The starting design was a 123-residue nanobody (VHH) modelled against a DUF3253 domain-containing protein from Pseudomonadota, with all three CDR loops resting on the target.

Target sequence: MSDDDKIEVENVNSPHHKTRVNRAKYQTMRQALMQVLPDEAPGMKVPDAKTALLPHLDQALFPGGDKAGWWLKCVQLDLEAKGIIARADKPPVRLFRLPG

Starting nanobody sequence: ELQLVESGGGLVQAGGSLTVSCAASGFDFSIYTMGWSRQAPGKERELVAAIDFDGNTHYADTVKGRFTISRDNAKNTLYLQMNSLKPEDTAMYYCAALNSPDNWDNLSAYEYWGQGTQVTVSG

Residues are numbered sequentially along each chain, not by an antibody scheme. The binder's Ile31, Phe53, Asn99 and Pro101 gathered around Trp70, on a target helix. Its Leu2, Phe27 and Tyr112 lay against target His17, while its Asp28 and Asn99 formed hydrogen bonds to target Asn11 and Thr19, respectively. Every structure and every effect on binding described here came from a computational prediction, not a measurement.

Round 1 looked at S100A in CDR3, where the serine only grazed target Trp70. The predicted call was reduced binding, and the starting design remained the current lead. Alanine grazed Trp70 too, but contacts shifted nearby: binder Ile31 traded target Leu77 for Trp70 and Cys74, binder Phe53 reached target Gly69, and binder Asn99 stopped packing against target Thr19. The serine hydroxyl may help set the shape of the loop.

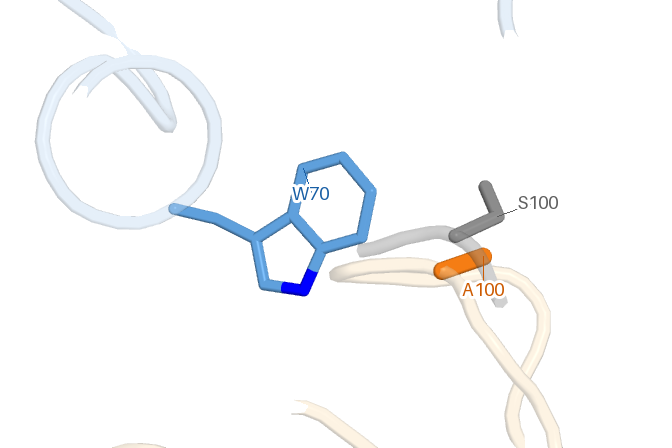
S100A beside target Trp70, with the old side chain in gray, the new one in orange and the target in blue. The close-ups each come from a single predicted structure, whose polar contacts are dashed; the description keeps to bonds found in a majority of the models.

Round 2 made F53W in CDR2, where phenylalanine leaned on target Trp70. Predicted affinity rose sharply, and this variant became the current lead. Tryptophan covered target Gly69 and Lys73 as well as Trp70. Binder Glu111 took over from Asn99 in hydrogen bonding to target Thr19, and binder Ile31 left target Leu77. The larger ring probably buried more of the helix, since a glycine leaves room for a flat group and a lysine offers a nonpolar stem.

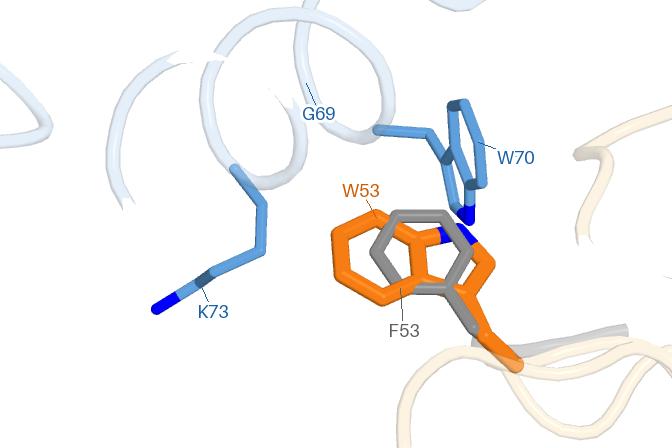
F53W with target Gly69, Trp70 and Lys73.

Round 3 introduced P101G, replacing a CDR3 proline nestled among target Lys67, Trp70 and Trp71. Computed scoring placed it far below the current lead. The variant could not be positioned reliably, so its contacts were unknown. Glycine removes both a packing surface and a restraint on the backbone, and either loss could have mattered.

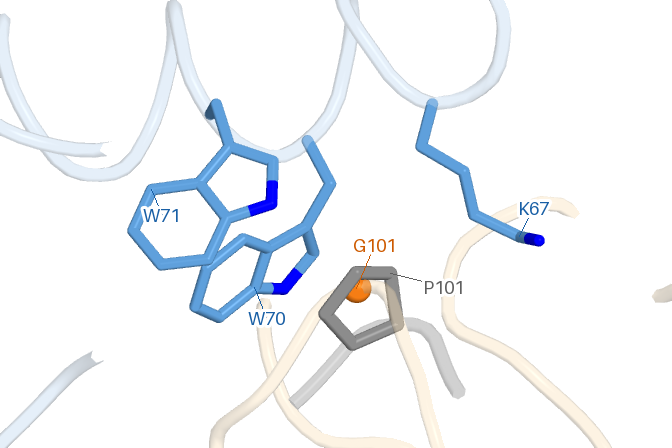
P101G with target Lys67, Trp70 and Trp71.

Round 4 tried N106L at a CDR3 position with no consistent contact with the target. On the prediction, this variant might well bind more tightly than the current lead, and N106L was carried forward with F53W. Leucine made no lasting contact either. Binder Tyr32 gained a hydrogen bond to target His17, while binder Tyr112 and Glu111 lost theirs to target His17 and Thr19. These contacts did not clearly explain the gain, which may have come indirectly through the conformation of CDR3.

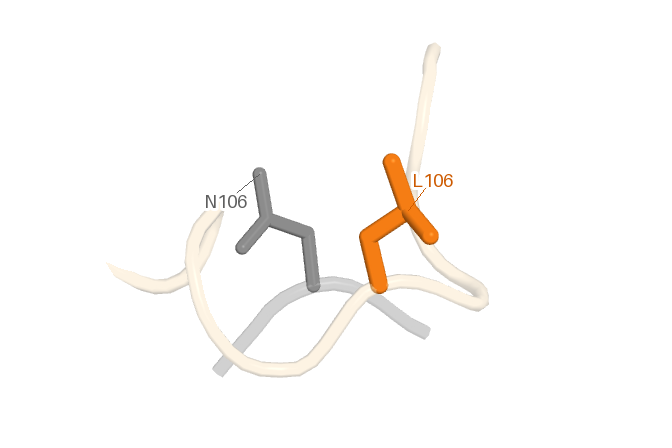
N106L, with no target residue near enough to be drawn.

Round 5 made P101L. In the current lead, the proline sat against target Lys67, Trp70 and Trp71 and made a backbone hydrogen bond to Lys67. Set against that lead, the variant's modelled binding was far inferior, and no dependable pose emerged. Leucine is nonpolar too, which suggested that proline's compact shape or rigidity mattered beyond its hydrophobicity.

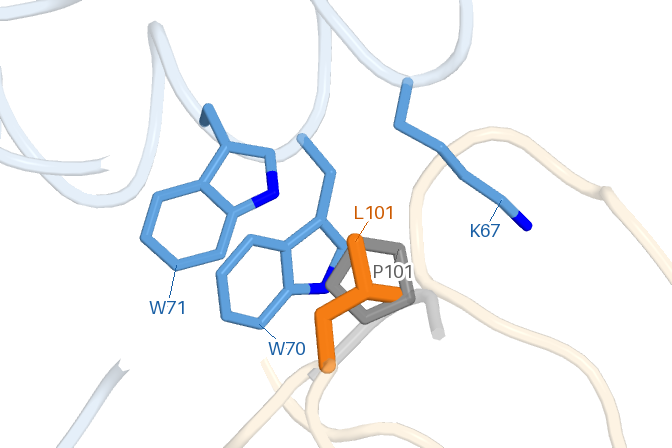
P101L with target Lys67, Trp70 and Trp71.

Round 6 looked at S100V, again changing the serine that skimmed target Trp70. The prediction called for weaker binding. Valine brushed target Val21 and Trp70, but binder Asn99 came away from Trp70 and binder Pro101 from target Trp71. A branched, nonpolar side chain here probably disturbed the neighbors on either side while adding little of its own.

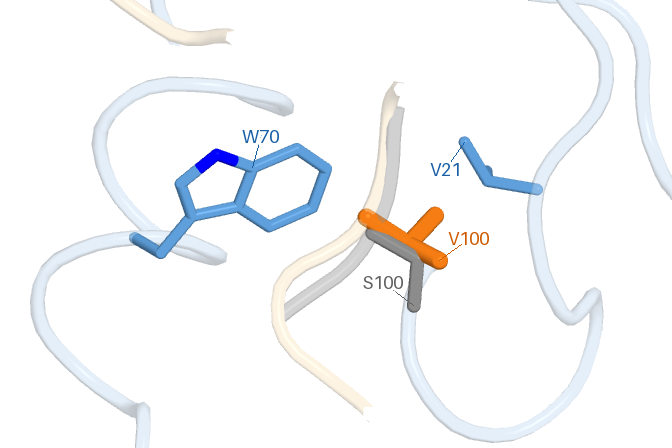
S100V with target Val21 and Trp70.

Round 7 put S100R at the same position on the edge of target Trp70. Computed affinity fell steeply relative to the current lead. Despite its length, arginine made only glancing contact with Trp70. Binder Asn99 gained a hydrogen bond to target Thr19 but lost its packing with Trp70, and binder Leu2 parted from target His17. A long cation may be hard to accommodate near the target's lysines, and the three substitutions together pointed to a need for something small and polar.

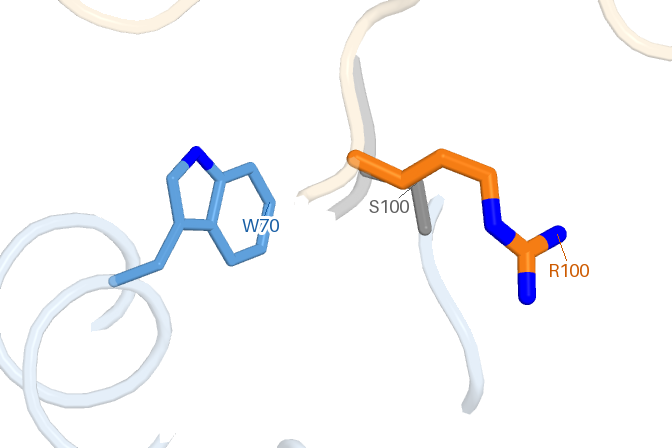
S100R with target Trp70.

Round 8 introduced D102F in CDR3, where the aspartate formed a salt bridge with target Lys25. The modelling ranked it far below the current lead and gave no trustworthy arrangement of the complex. Phenylalanine cannot pair with lysine's charge as a carboxylate does, so the missing salt bridge was a likely cause, though the added bulk could also have contributed.

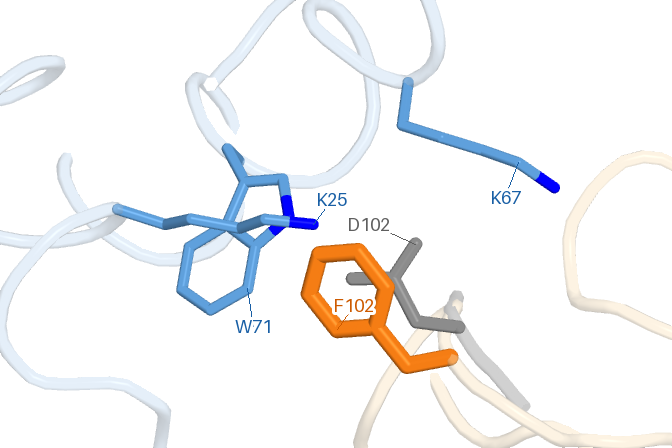
D102F laid onto the earlier design's pose, with target Lys25, Lys67 and Trp71.

Round 9 tried W53M, replacing the tryptophan that spanned target Gly69, Trp70 and Lys73. Taken alone, this variant was expected to bind much less tightly than the current lead. Methionine kept Trp70 and Lys73 but missed Gly69, and binder Asn99 exchanged packing for a hydrogen bond at target Thr19. Like the earlier comparison with phenylalanine, this suggested that the helix surface suits a broad, rigid ring.

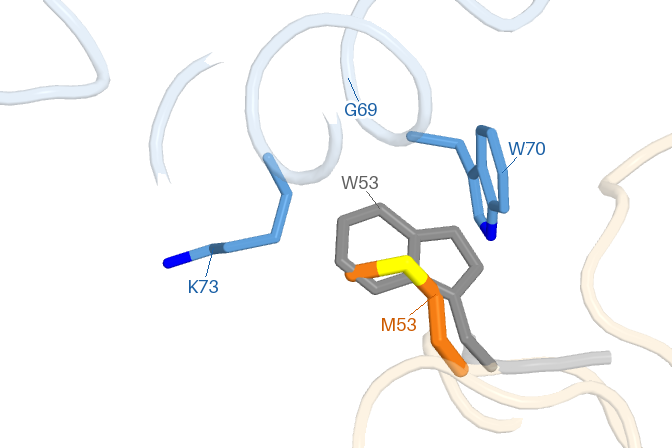
W53M with target Gly69, Trp70 and Lys73.

Round 10 made Y32R in CDR1, where tyrosine was hydrogen bonded to target His17. Compared with the current lead, its predicted binding was inferior. Arginine also bonded to His17 and nothing changed elsewhere, so the contacts left the result unexplained. Its charge or greater flexibility may have carried a cost.

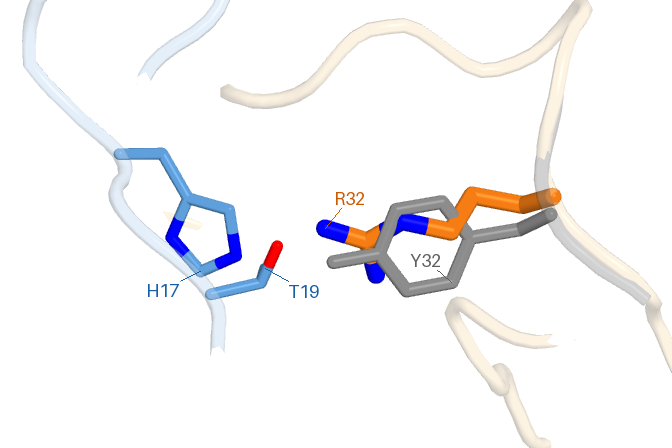
Y32R with target His17 and Thr19.

Round 11 looked at N99T, at the CDR3 asparagine lying against target Thr19 and Trp70. The computed verdict was reduced binding. Threonine stayed against Thr19 and added a hydrogen bond to it, but no longer reached Trp70. Spanning the gap from the target's strand to its helix appeared to be worth more than that bond.

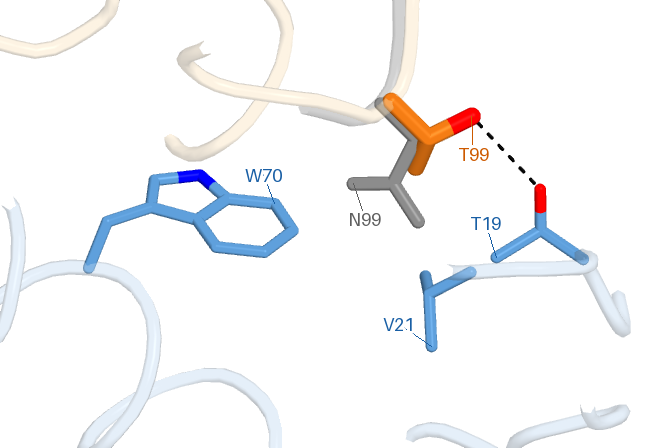
N99T with target Thr19, Val21 and Trp70.

Round 12 introduced P101Y at the proline held against target Lys67, Trp70 and Trp71. With the current lead as reference, predicted affinity decreased greatly, and the binder's placement was too uncertain to read contacts from. An aromatic ring might seem a natural partner for tryptophans, but tyrosine probably lacked what glycine and leucine lacked: a compact ring that also fixes the backbone.

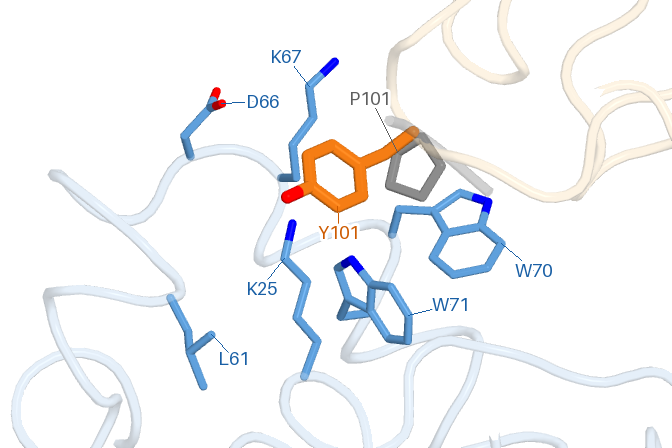
P101Y laid onto the earlier design's pose, with target Lys25, Leu61, Asp66, Lys67, Trp70 and Trp71.

Round 13 tried D102S, changing the aspartate paired with target Lys25. The prediction put it far beneath the current lead, without a reliable bound structure. Serine is small and polar, so bulk could not account for this result. What it shared with phenylalanine was the absence of a negative charge, which strengthened the case for the salt bridge.

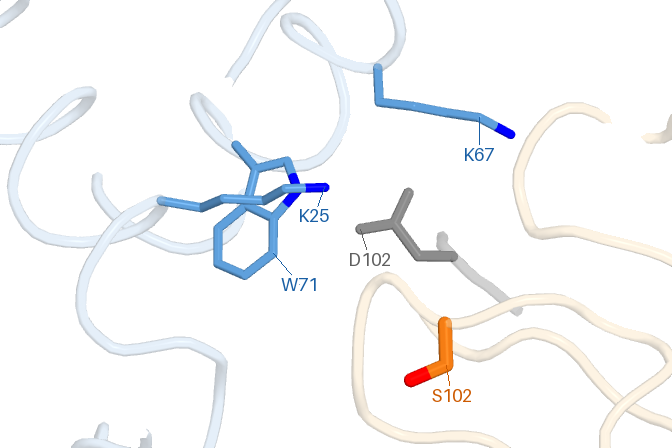
D102S laid onto the earlier design's pose, with target Lys25, Lys67 and Trp71.

Round 14 made E111W in CDR3, where glutamate lightly touched target Thr19 and Arg20. This variant was predicted to hold the target much less tightly than the current lead. Tryptophan touched the same residues just as lightly, and binder Asn99 gained a hydrogen bond to Thr19. The contacts did not account for so large a drop. Possibly a longer-range attraction to Arg20 was lost, or the ring found nowhere to bury itself.

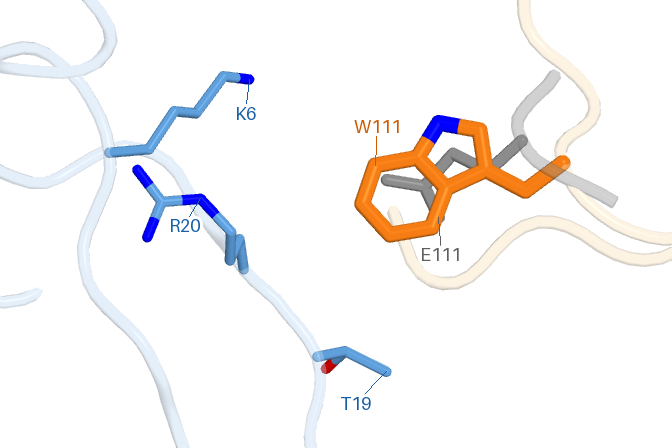
E111W with target Lys6, Thr19 and Arg20.

Round 15 introduced N99H at the asparagine that bridged target Thr19 and Trp70. Set beside the current lead, its computed binding was superior, and N99H joined F53W and N106L. Histidine kept both contacts. In addition, binder Asp28 settled against target Asn13, and binder Ile31 against target Trp70 and Lys73. The flat, polar ring may have filled the space between strand and helix in a way that seated CDR1 more closely.

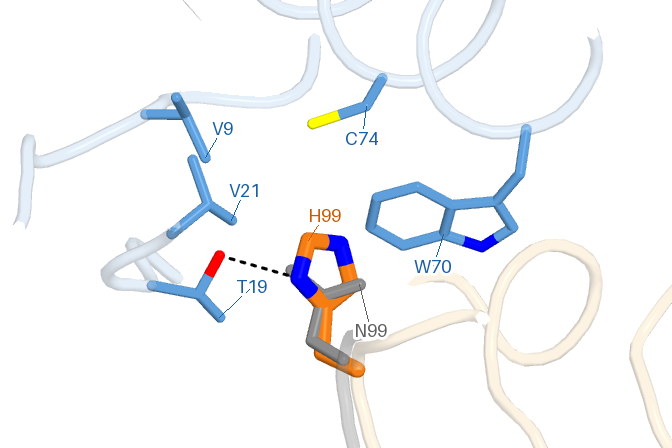
N99H with target Val9, Thr19, Val21, Trp70 and Cys74.

Round 16 looked at I31M in CDR1. The isoleucine rested on target Trp70, Lys73 and Cys74, with a backbone hydrogen bond to Trp70. The predicted call was essentially unchanged binding, and the current lead kept Ile31. Methionine preserved those contacts and extended to target Leu77. Binder Asp102 gained packing with target Lys67, while binder Asp28 lost it with target Asn13, so the gains and losses may have cancelled.

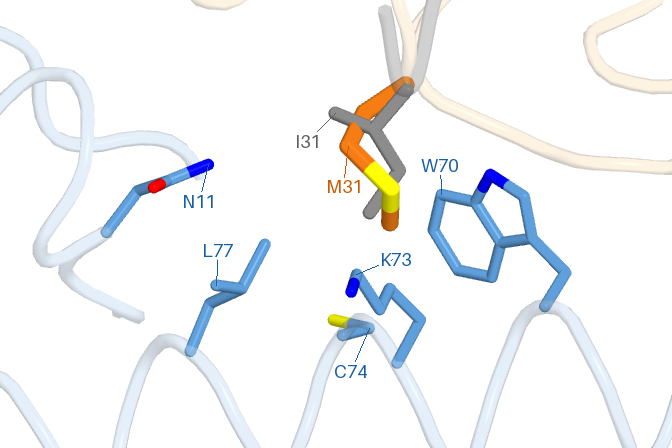
I31M with target Asn11, Trp70, Lys73, Cys74 and Leu77.

Round 17 tried G26E, at a CDR1 glycine that just reached target Ser14 and His17. Modelled affinity decreased relative to the current lead. Glutamate found no stable partner. Binder Asp28 gained a backbone hydrogen bond to Ser14 and binder Ser30 a hydrogen bond to target Lys73, but binder Leu2 lost His17. Adding a side chain may have altered a backbone turn that glycine adopts easily.

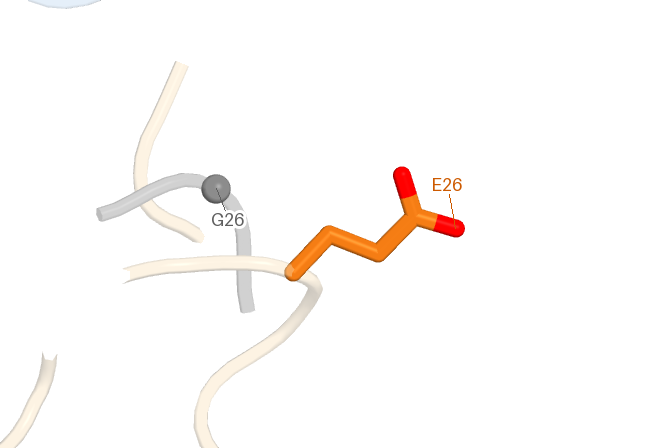
G26E, with the old binder laid onto the new pose and no target residue near enough to be drawn.

Round 18 made H99L, replacing the histidine that lay against target Thr19 and Trp70. Computed scoring placed it below the current lead. Leucine kept both contacts and added target Val21, and binder Ile31 reached target Leu77. However, the CDR1 packing that had arrived with histidine, on target Asn13, Trp70 and Lys73, disappeared. More nonpolar contact at this position seemed to come at the expense of the adjoining loop's fit.

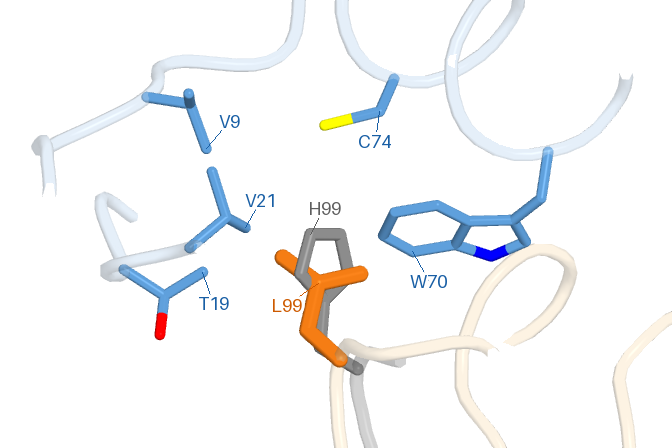
H99L with target Val9, Thr19, Val21, Trp70 and Cys74.

Round 19 introduced G26S at the glycine on the fringe of target Ser14 and His17. According to the prediction, this variant might well bind less tightly than the current lead. Serine made no persistent contact. Binder Asp28 again gained a backbone hydrogen bond to Ser14, while binder Asp102 lost its salt bridge with target Lys25. Since a small neutral residue fared worse just as a charged one had, glycine's backbone freedom was the likelier requirement.

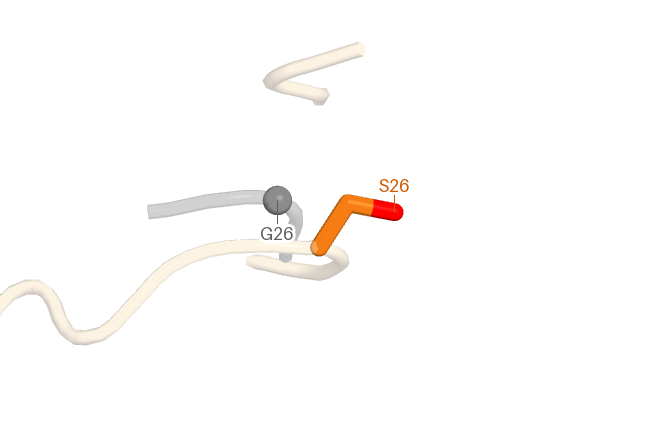
G26S, with no target residue near enough to be drawn.

The best design overall was F53W/N99H/N106L, from round 15. Its predicted binding was far better than that of the starting design, and its interface was modelled with confidence.

Final nanobody sequence: ELQLVESGGGLVQAGGSLTVSCAASGFDFSIYTMGWSRQAPGKERELVAAIDWDGNTHYADTVKGRFTISRDNAKNTLYLQMNSLKPEDTAMYYCAALHSPDNWDLLSAYEYWGQGTQVTVSG

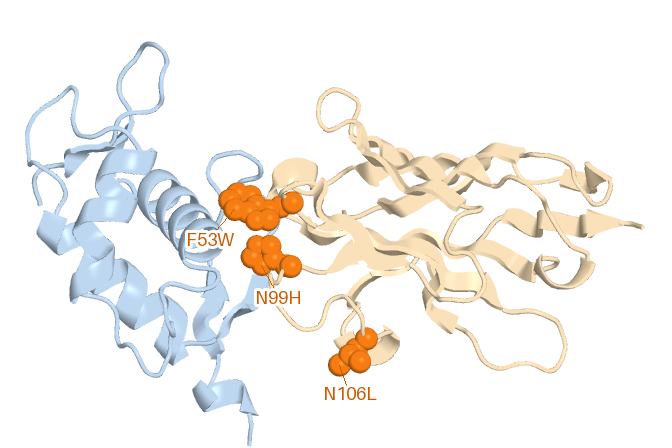
The whole final complex, with the target in pale blue, the binder in pale orange and the side chains of F53W/N99H/N106L as orange spheres.

The predictions favored a binder that surrounds target Trp70 with all three CDRs. On the binder, that meant a broad tryptophan at 53 across target Gly69, Trp70 and Lys73, and a flat, polar histidine at 99 between target Thr19 and Trp70. It also meant proline at 101 against target Lys67 and Trp70, a negative charge at 102 for target Lys25, and a nonpolar residue at 31, where isoleucine and methionine served about equally. Beside this core, binder Leu2, Phe27 and Tyr32 held target His17, and binder Asp28 bonded to target Asn11 and Asn13. Leucine was preferred to asparagine at binder position 106, apparently for indirect reasons.

The predictions most strongly disfavored replacing the binder's Pro101, removing the charge at 102, giving up the large ring at 53, or placing bulky residues at 100 or 111. They also favored keeping its Tyr32, along with Gly26, Ser100 and Glu111, even though those last three scarcely met the target. Light contact did not make a position free to change, and an added hydrogen bond or nonpolar contact did not by itself bring better predicted binding.